The target is a terminase from Faecalibaculum rodentium.

Target sequence: MKAKSKEFYKKRIIKDMTELGIYRPQFDQQIEQLAMTYYMRDLNLQQWEEADGFAQFIPYTNKAGATNISKHPGYLNNLQYGEQILKYLKSLGLTPTDAKKLNISLDTESDDFDDFVT

Starting minibinder sequence: SSEEMRRLLAGITLEQVRELFEEGRRYDEITDSAELIERFRRPFRKQAEGLARMFERYGFPEKARRVRELLREIIDGR

Predicted structure:
Amino acid sequence: MKAKSKEFYKKRIIKDMTELGIYRPQFDQQIEQLAMTYYMRDLNLQQWEEADGFAQFIPYTNKAGATNISKHPGYLNNLQYGEQILKYLKSLGLTPTDAKKLNISLDTESDDFDDFVT
Amino acid sequence: SSEEMRRLLAGITLEQVRELFEEGRRYDEITDSAELIERFRRPFRKQAEGLARMFERYGFPEKARRVRELLREIIDGR
């Protein structure tokens, strides 16, 4: 329905961390960067989806003179943002289990039932 | 430049295609959402099929067949 924003992710990260009992204001800079990374991932995925009718794996000669296959920036960036998200989650000092729970919560659509009940 | 495209495609190895598809499959390892995985995979499959069609168009039907086999094996998990 409406596009997720950086502020949506920031609020959701703080909410989830608070429910886990680990939120502290000292994490706000890392939370901001994590929220921005989720936002940028979503934008890149949208751009990648919107480019699906245009050929994106095209052969070319690279600077070393070898033949290679081009890659769409949305494809490359989406992988890189995913890895950066995991790095930020680790840097928040979470246990591996808690980091996975938070990532799962942020990767799925909001639970409409939870939002609706309150 | 049909001749230039044919030369480039002849230089693409199936190992390069395998590495590309294995890289794309890593998205499953960094994403815990089936929805996001499918949103990534759908255009990926279209682009991989486009590569196979390019091999067919320029005279490499055996490579096209192998690209489609690799796509099934690596991305579809077969």

All structures and binding outcomes here are computer predictions, not measurements.

## Mutant 1: positions 30 and 47

With I30→Y and Q47→V in the binder, predicted affinity falls sharply, so the starting design remains the baseline. There, I30 rests against target L79, G82 and E83, while Q47 lies against target W48 and F57 and hydrogen-bonds to the backbone of F54 and Q56. The mutant cannot be placed reliably, and either substitution could be responsible.

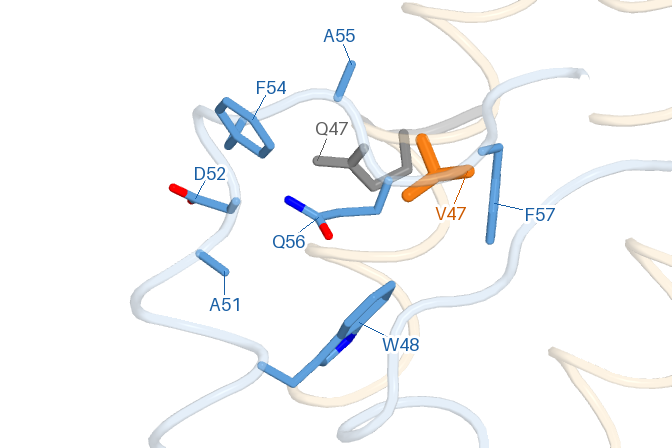
Q47→V overlaid on the earlier pose, with the old side chain gray, the new one orange, and target residues including W48, Q56 and F57 blue. Here and below, any dashes link polar atoms that lie close in one sampled model; some don't hold up in repeat predictions, and the text doesn't count them.

## Mutant 2: positions 30 and 51

I30→A with L51→V scores below the baseline and is dropped. Alanine would reach less of target L79, G82 and E83 than isoleucine, whereas binder L51 only grazes target F57 and I69. Lost packing is plausible, but there is no dependable pose to confirm it.

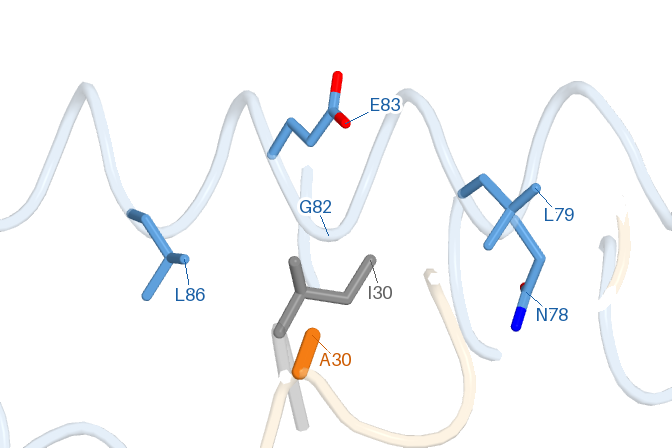
I30→A overlaid on the earlier pose, beside target L79, G82 and E83.

## Mutant 3: positions 11, 23 and 39

Combining G11→N, E23→M and R39→Q greatly reduces predicted binding. Binder G11 hardly meets target T67, but E23 and R39 form salt bridges with target K71 and E49, respectively. Neutral replacements cannot keep those charge pairs, which may explain why no clear binding mode emerges.

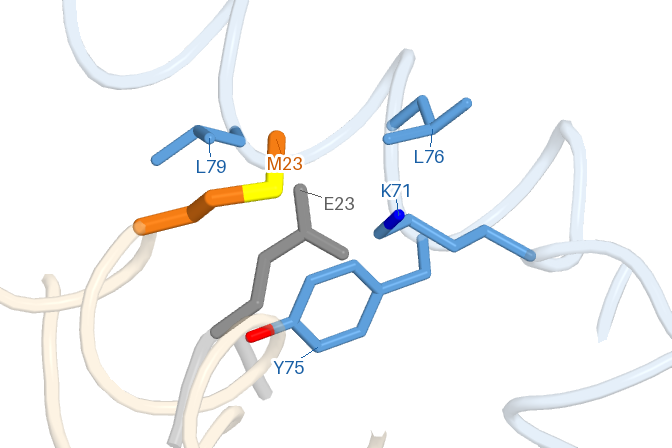
E23→M near target K71, Y75 and L79.

## Mutant 4: positions 11 and 54

Predicted affinity rises with G11→A and M54→Q, and this mutant becomes the baseline. Alanine's methyl group, in the binder's first helix, now packs on target T67, while Q54 only brushes target P59, where methionine sat closely. Binder I30 leaves target L79 but, along with binder T31, gains a hydrogen bond to target N103. Neither substitution can be credited alone.

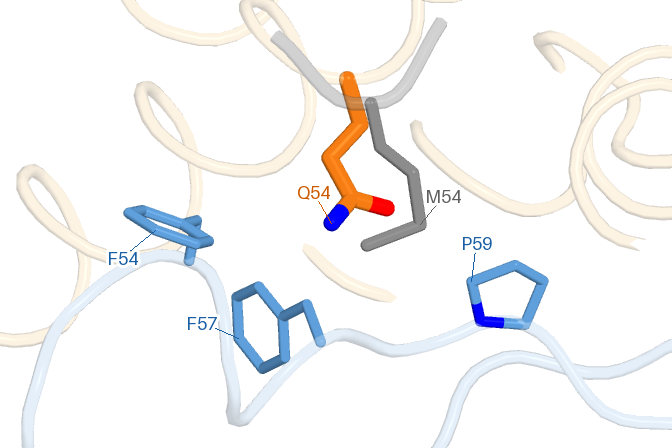
M54→Q near target F54, F57 and P59.

## Mutant 5: positions 8, 43 and 47

L8→E, P43→I and Q47→S together improve predicted binding and are carried forward. Binder E8 keeps leucine's contact with target P59, trades target Y60 for T67, and adds hydrogen bonds to the backbone and side chain of target T61, which leucine's side chain cannot make.

Binder I43 extends from target W48 to E49, and replacing proline may also steady the third helix. The smaller S47 retains only target F57 among glutamine's partners. Binder I30 returns to target L79, and the I30 and T31 contacts with target N103 disappear.

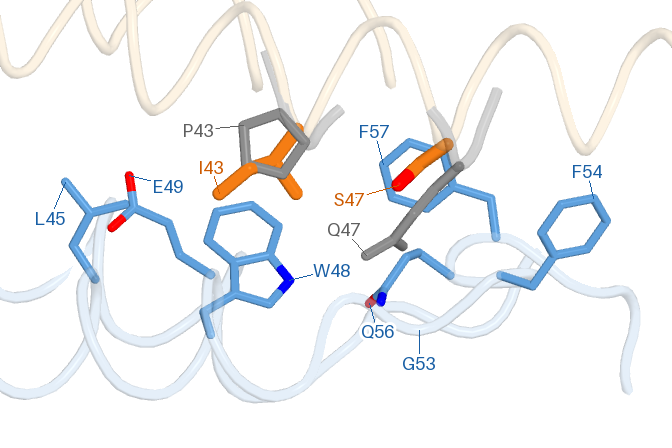
Q47→S and P43→I beside target W48, E49 and F57.

## Mutant 6: positions 5, 29 and 32

M5→V, E29→D and D32→E leave predicted binding about the same and are not adopted. Binder position 5 loses target P59, and position 29 has no stable partner either way. Position 32 gives up a hydrogen bond to target Y38 and a salt bridge to target R41, so these contacts appear dispensable here.

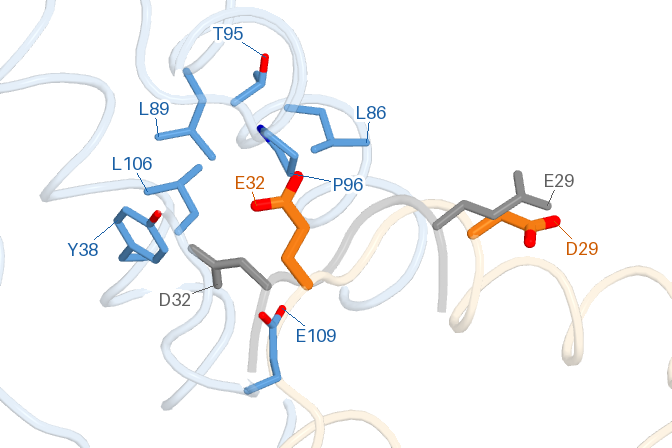
D32→E and E29→D, with target residues including Y38, L86 and L89.

## Mutant 7: positions 5 and 30

The pair M5→F and I30→V scores about level with the baseline, which stays in place. Phenylalanine meets target P59 as methionine does. Valine loses target L79 but still covers G82, E83 and L86, suggesting that a slightly smaller branched side chain is enough for this helical surface.

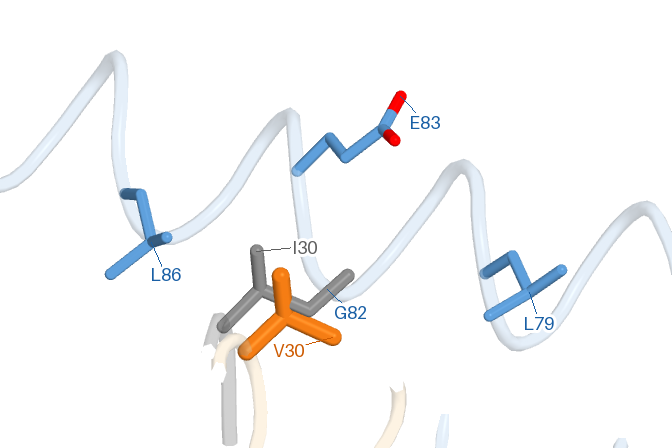
I30→V beside target L79, G82, E83 and L86.

## Mutant 8: positions 26 and 40

R26→E with F40→M is far less likely to bind, by the model. Binder R26 forms a salt bridge with target E83, and binder F40 nestles against target W48, Y75 and N78. Charge repulsion and the loss of an aromatic ring could both contribute, though the mutant's placement is uncertain.

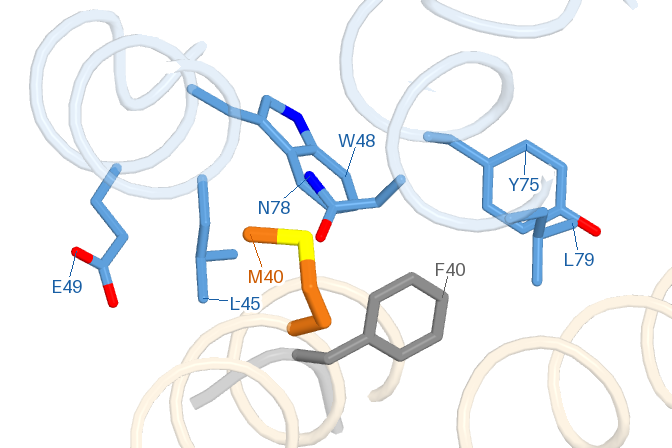
F40→M overlaid on the earlier pose, near target W48, Y75 and N78.

## Mutant 9: position 12

I12→W alone makes predicted affinity fall steeply. From a binder loop, isoleucine contacts target P59, T67, N68 and I69, and tryptophan keeps all but N68. Nearby, binder M5 loses target P59, E8 loses target T67, and Q16 loses its hydrogen bond to target N68. The bulky ring may disturb how this end of the binder sits on the target's strands.

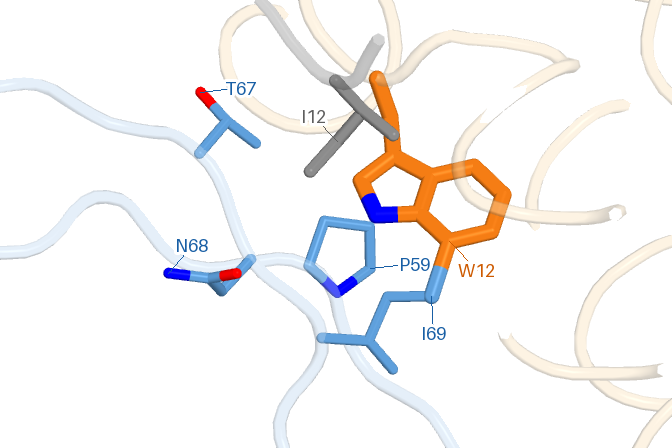
I12→W beside target P59, T67, N68 and I69.

## Mutant 10: position 12

I12→L scores above the baseline and takes its place. Leucine keeps only target I69 from isoleucine's partners, but binder E8 gains target Y60 and binder F44 gains target W48. Binder Q16 again loses its bond to target N68, and binder F40 leaves target N78. Leucine's shape may let the binder settle better overall, though the contacts do not clearly explain the gain.

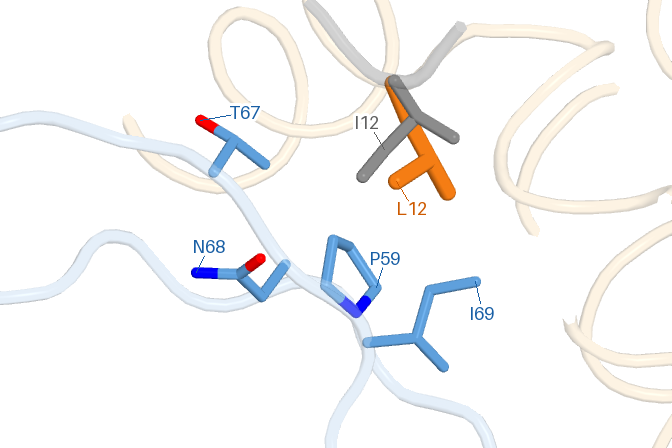
I12→L beside target P59, T67, N68 and I69.

## Mutant 11: positions 27 and 33

Predicted binding is much reduced by Y27→W with S33→N. Binder Y27 hydrogen-bonds to target N78 and packs on N78 and L79, whereas tryptophan merely skims L79. Binder N33 gains a contact with target I104, but binder E23, L36 and F44 each lose some packing. The larger ring, lacking tyrosine's hydroxyl, probably fits poorly, although its effect is not isolated.

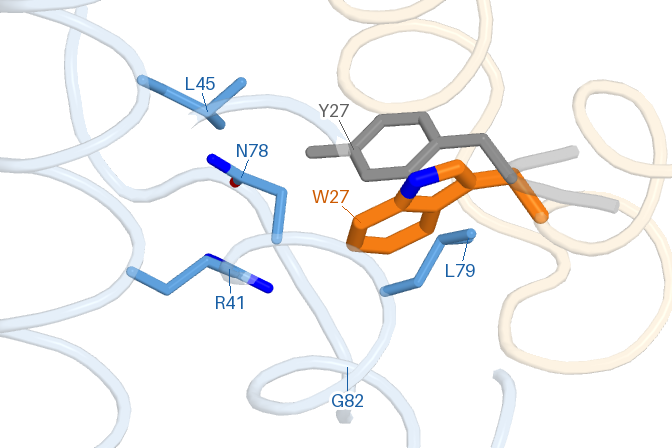
Y27→W near target N78, L79 and G82.

## Mutant 12: position 23

E23→R scores far below the baseline. Glutamate forms a salt bridge with target K71, hydrogen-bonds to target Y75, and packs on Y75 and L79. Arginine keeps only the L79 packing and brings a positive charge close to K71, apparently turning attraction into repulsion.

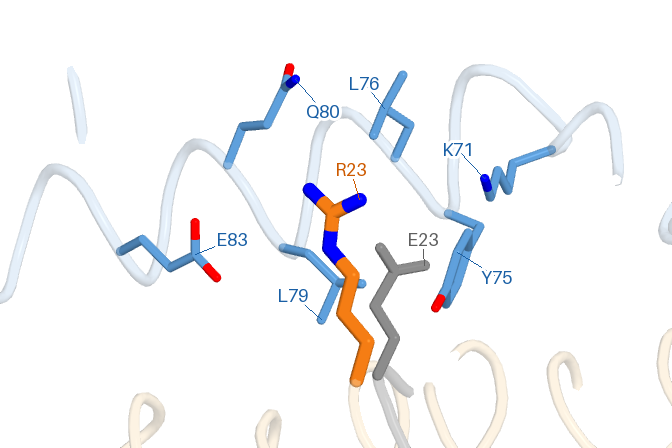
E23→R near target K71, Y75, L79 and E83.

## Mutant 13: positions 5 and 12

With M5→A and L12→E, the binder is much less likely to bind, by the model. Alanine shortens the side chain that meets target P59, and glutamate puts a charge where leucine touches the nonpolar target I69. No trustworthy pose results. Since mutant 6 tolerates losing the P59 contact, glutamate is the likelier cause.

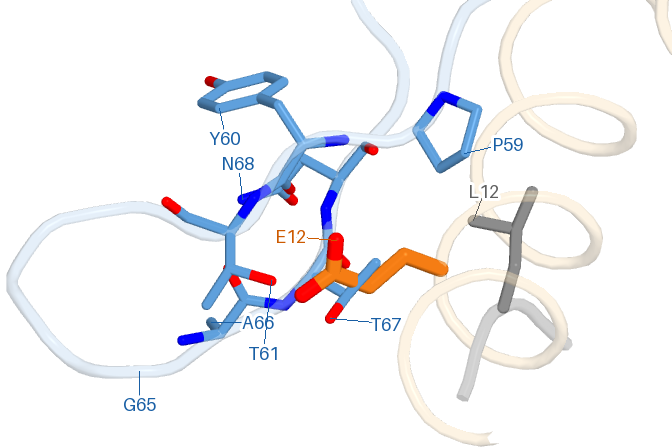
L12→E overlaid on the earlier pose, near target P59, T67 and N68.

## Mutant 14: positions 16 and 32

Q16→F and D32→E bring a large fall in predicted affinity. In the baseline, Q16 hydrogen-bonds to the backbone of target T67, and D32 touches target N103. The mutant's contacts are unresolved, but a phenyl ring cannot supply that hydrogen bond. D32→E is tolerated in mutant 6, which points tentatively to position 16.

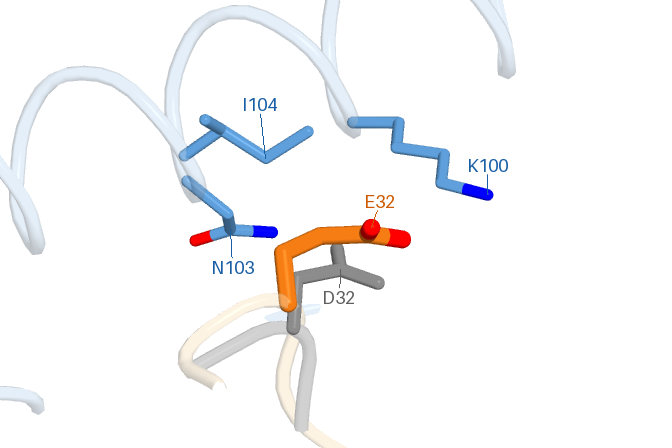
D32→E overlaid on the earlier pose, near target K100, N103 and I104.

## Mutant 15: position 23

Predicted binding drops heavily with E23→Y. Tyrosine preserves the packing on target Y75 and L79 but loses the salt bridge to K71 and the hydrogen bond to Y75. Read alongside the arginine and methionine mutants, this suggests that the position needs glutamate's polar interactions, and that avoiding a positive charge is not enough.

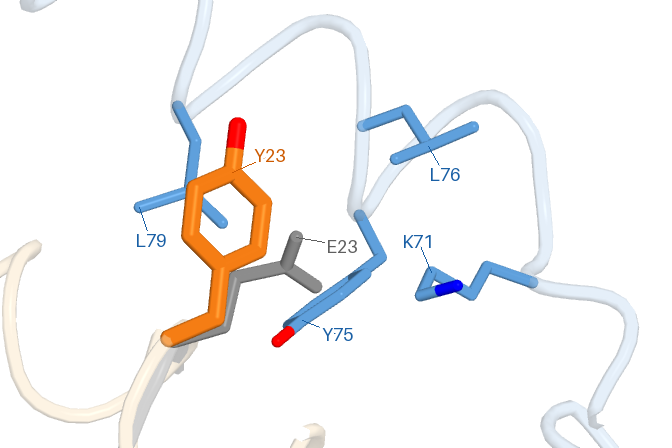
E23→Y near target K71, Y75 and L79.

## Mutant 16: positions 20 and 47

The combination of L20→Q and S47→F scores far below the baseline. Binder L20 sits among target F57, I69, K71 and Y75, and binder S47 also touches target F57. Glutamine may be too polar for this largely hydrophobic patch, and phenylalanine may crowd it. Without a reliable pose, both remain conjecture.

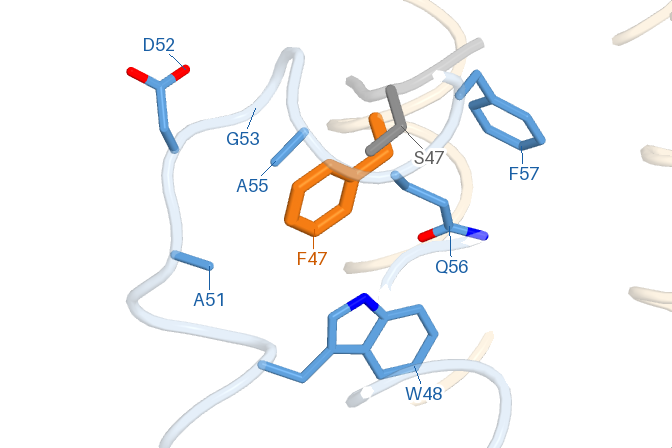
S47→F near target W48, Q56 and F57.

## Mutant 17: positions 33, 39 and 54

S33→E, R39→D and Q54→R strongly reduce predicted binding. Binder S33 and Q54 have little or no contact with the target, while R39 lies along target L45 and forms a salt bridge with target E49. The mutant docks uncertainly, but repulsion between aspartate and E49 is a reasonable guess.

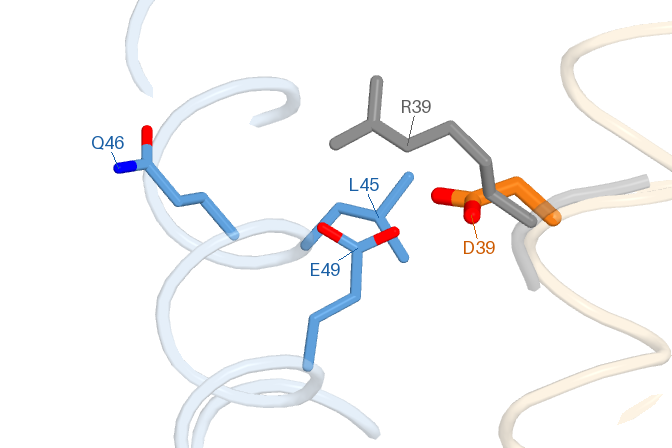
R39→D overlaid on the earlier pose, beside target L45, Q46 and E49.

## The resulting design

Mutant 10 is the best design overall, with predicted binding far above the start. It carries L8→E, G11→A, I12→L, P43→I, Q47→S and M54→Q.

Final sequence: SSEEMRRELAALTLEQVRELFEEGRRYDEITDSAELIERFRRIFRKSAEGLARQFERYGFPEKARRVRELLREIIDGR

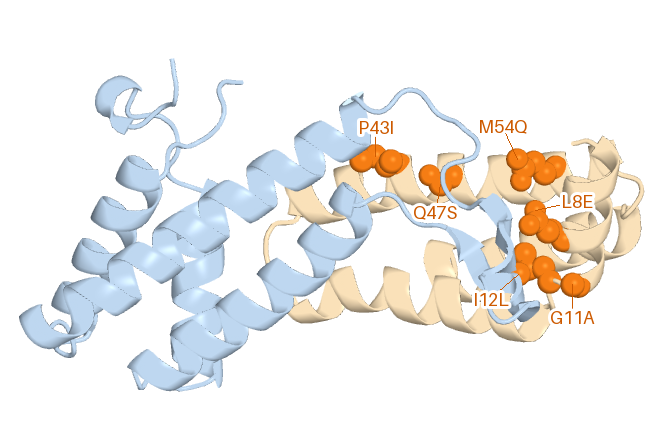
The whole final complex, with the target pale blue, the binder pale orange, and side chains that differ from the start as orange spheres.

The predictions favor a hydrophobic center, with binder L20, F40, I43 and F44 covering target W48, F57 and Y75. Around it, they favor complementary charges: most clearly binder E23 against target K71, and probably R26 against target E83 and R39 against target E49. Binder Y27 supplies a hydrogen bond to target N78, and isoleucine or valine suits binder position 30.

Along the target's strands, the preferred design has leucine at 12, alanine at 11, and hydrogen-bonding side chains at 8 and 16, facing target T61 and T67. The model argues most directly against tryptophan at binder position 12 and against arginine or tyrosine at 23. Combined substitutions also suggest avoiding charge reversals at 26 and 39, polar or charged residues at 12 and 20, and larger aromatic replacements at 16, 27, 30 and 47.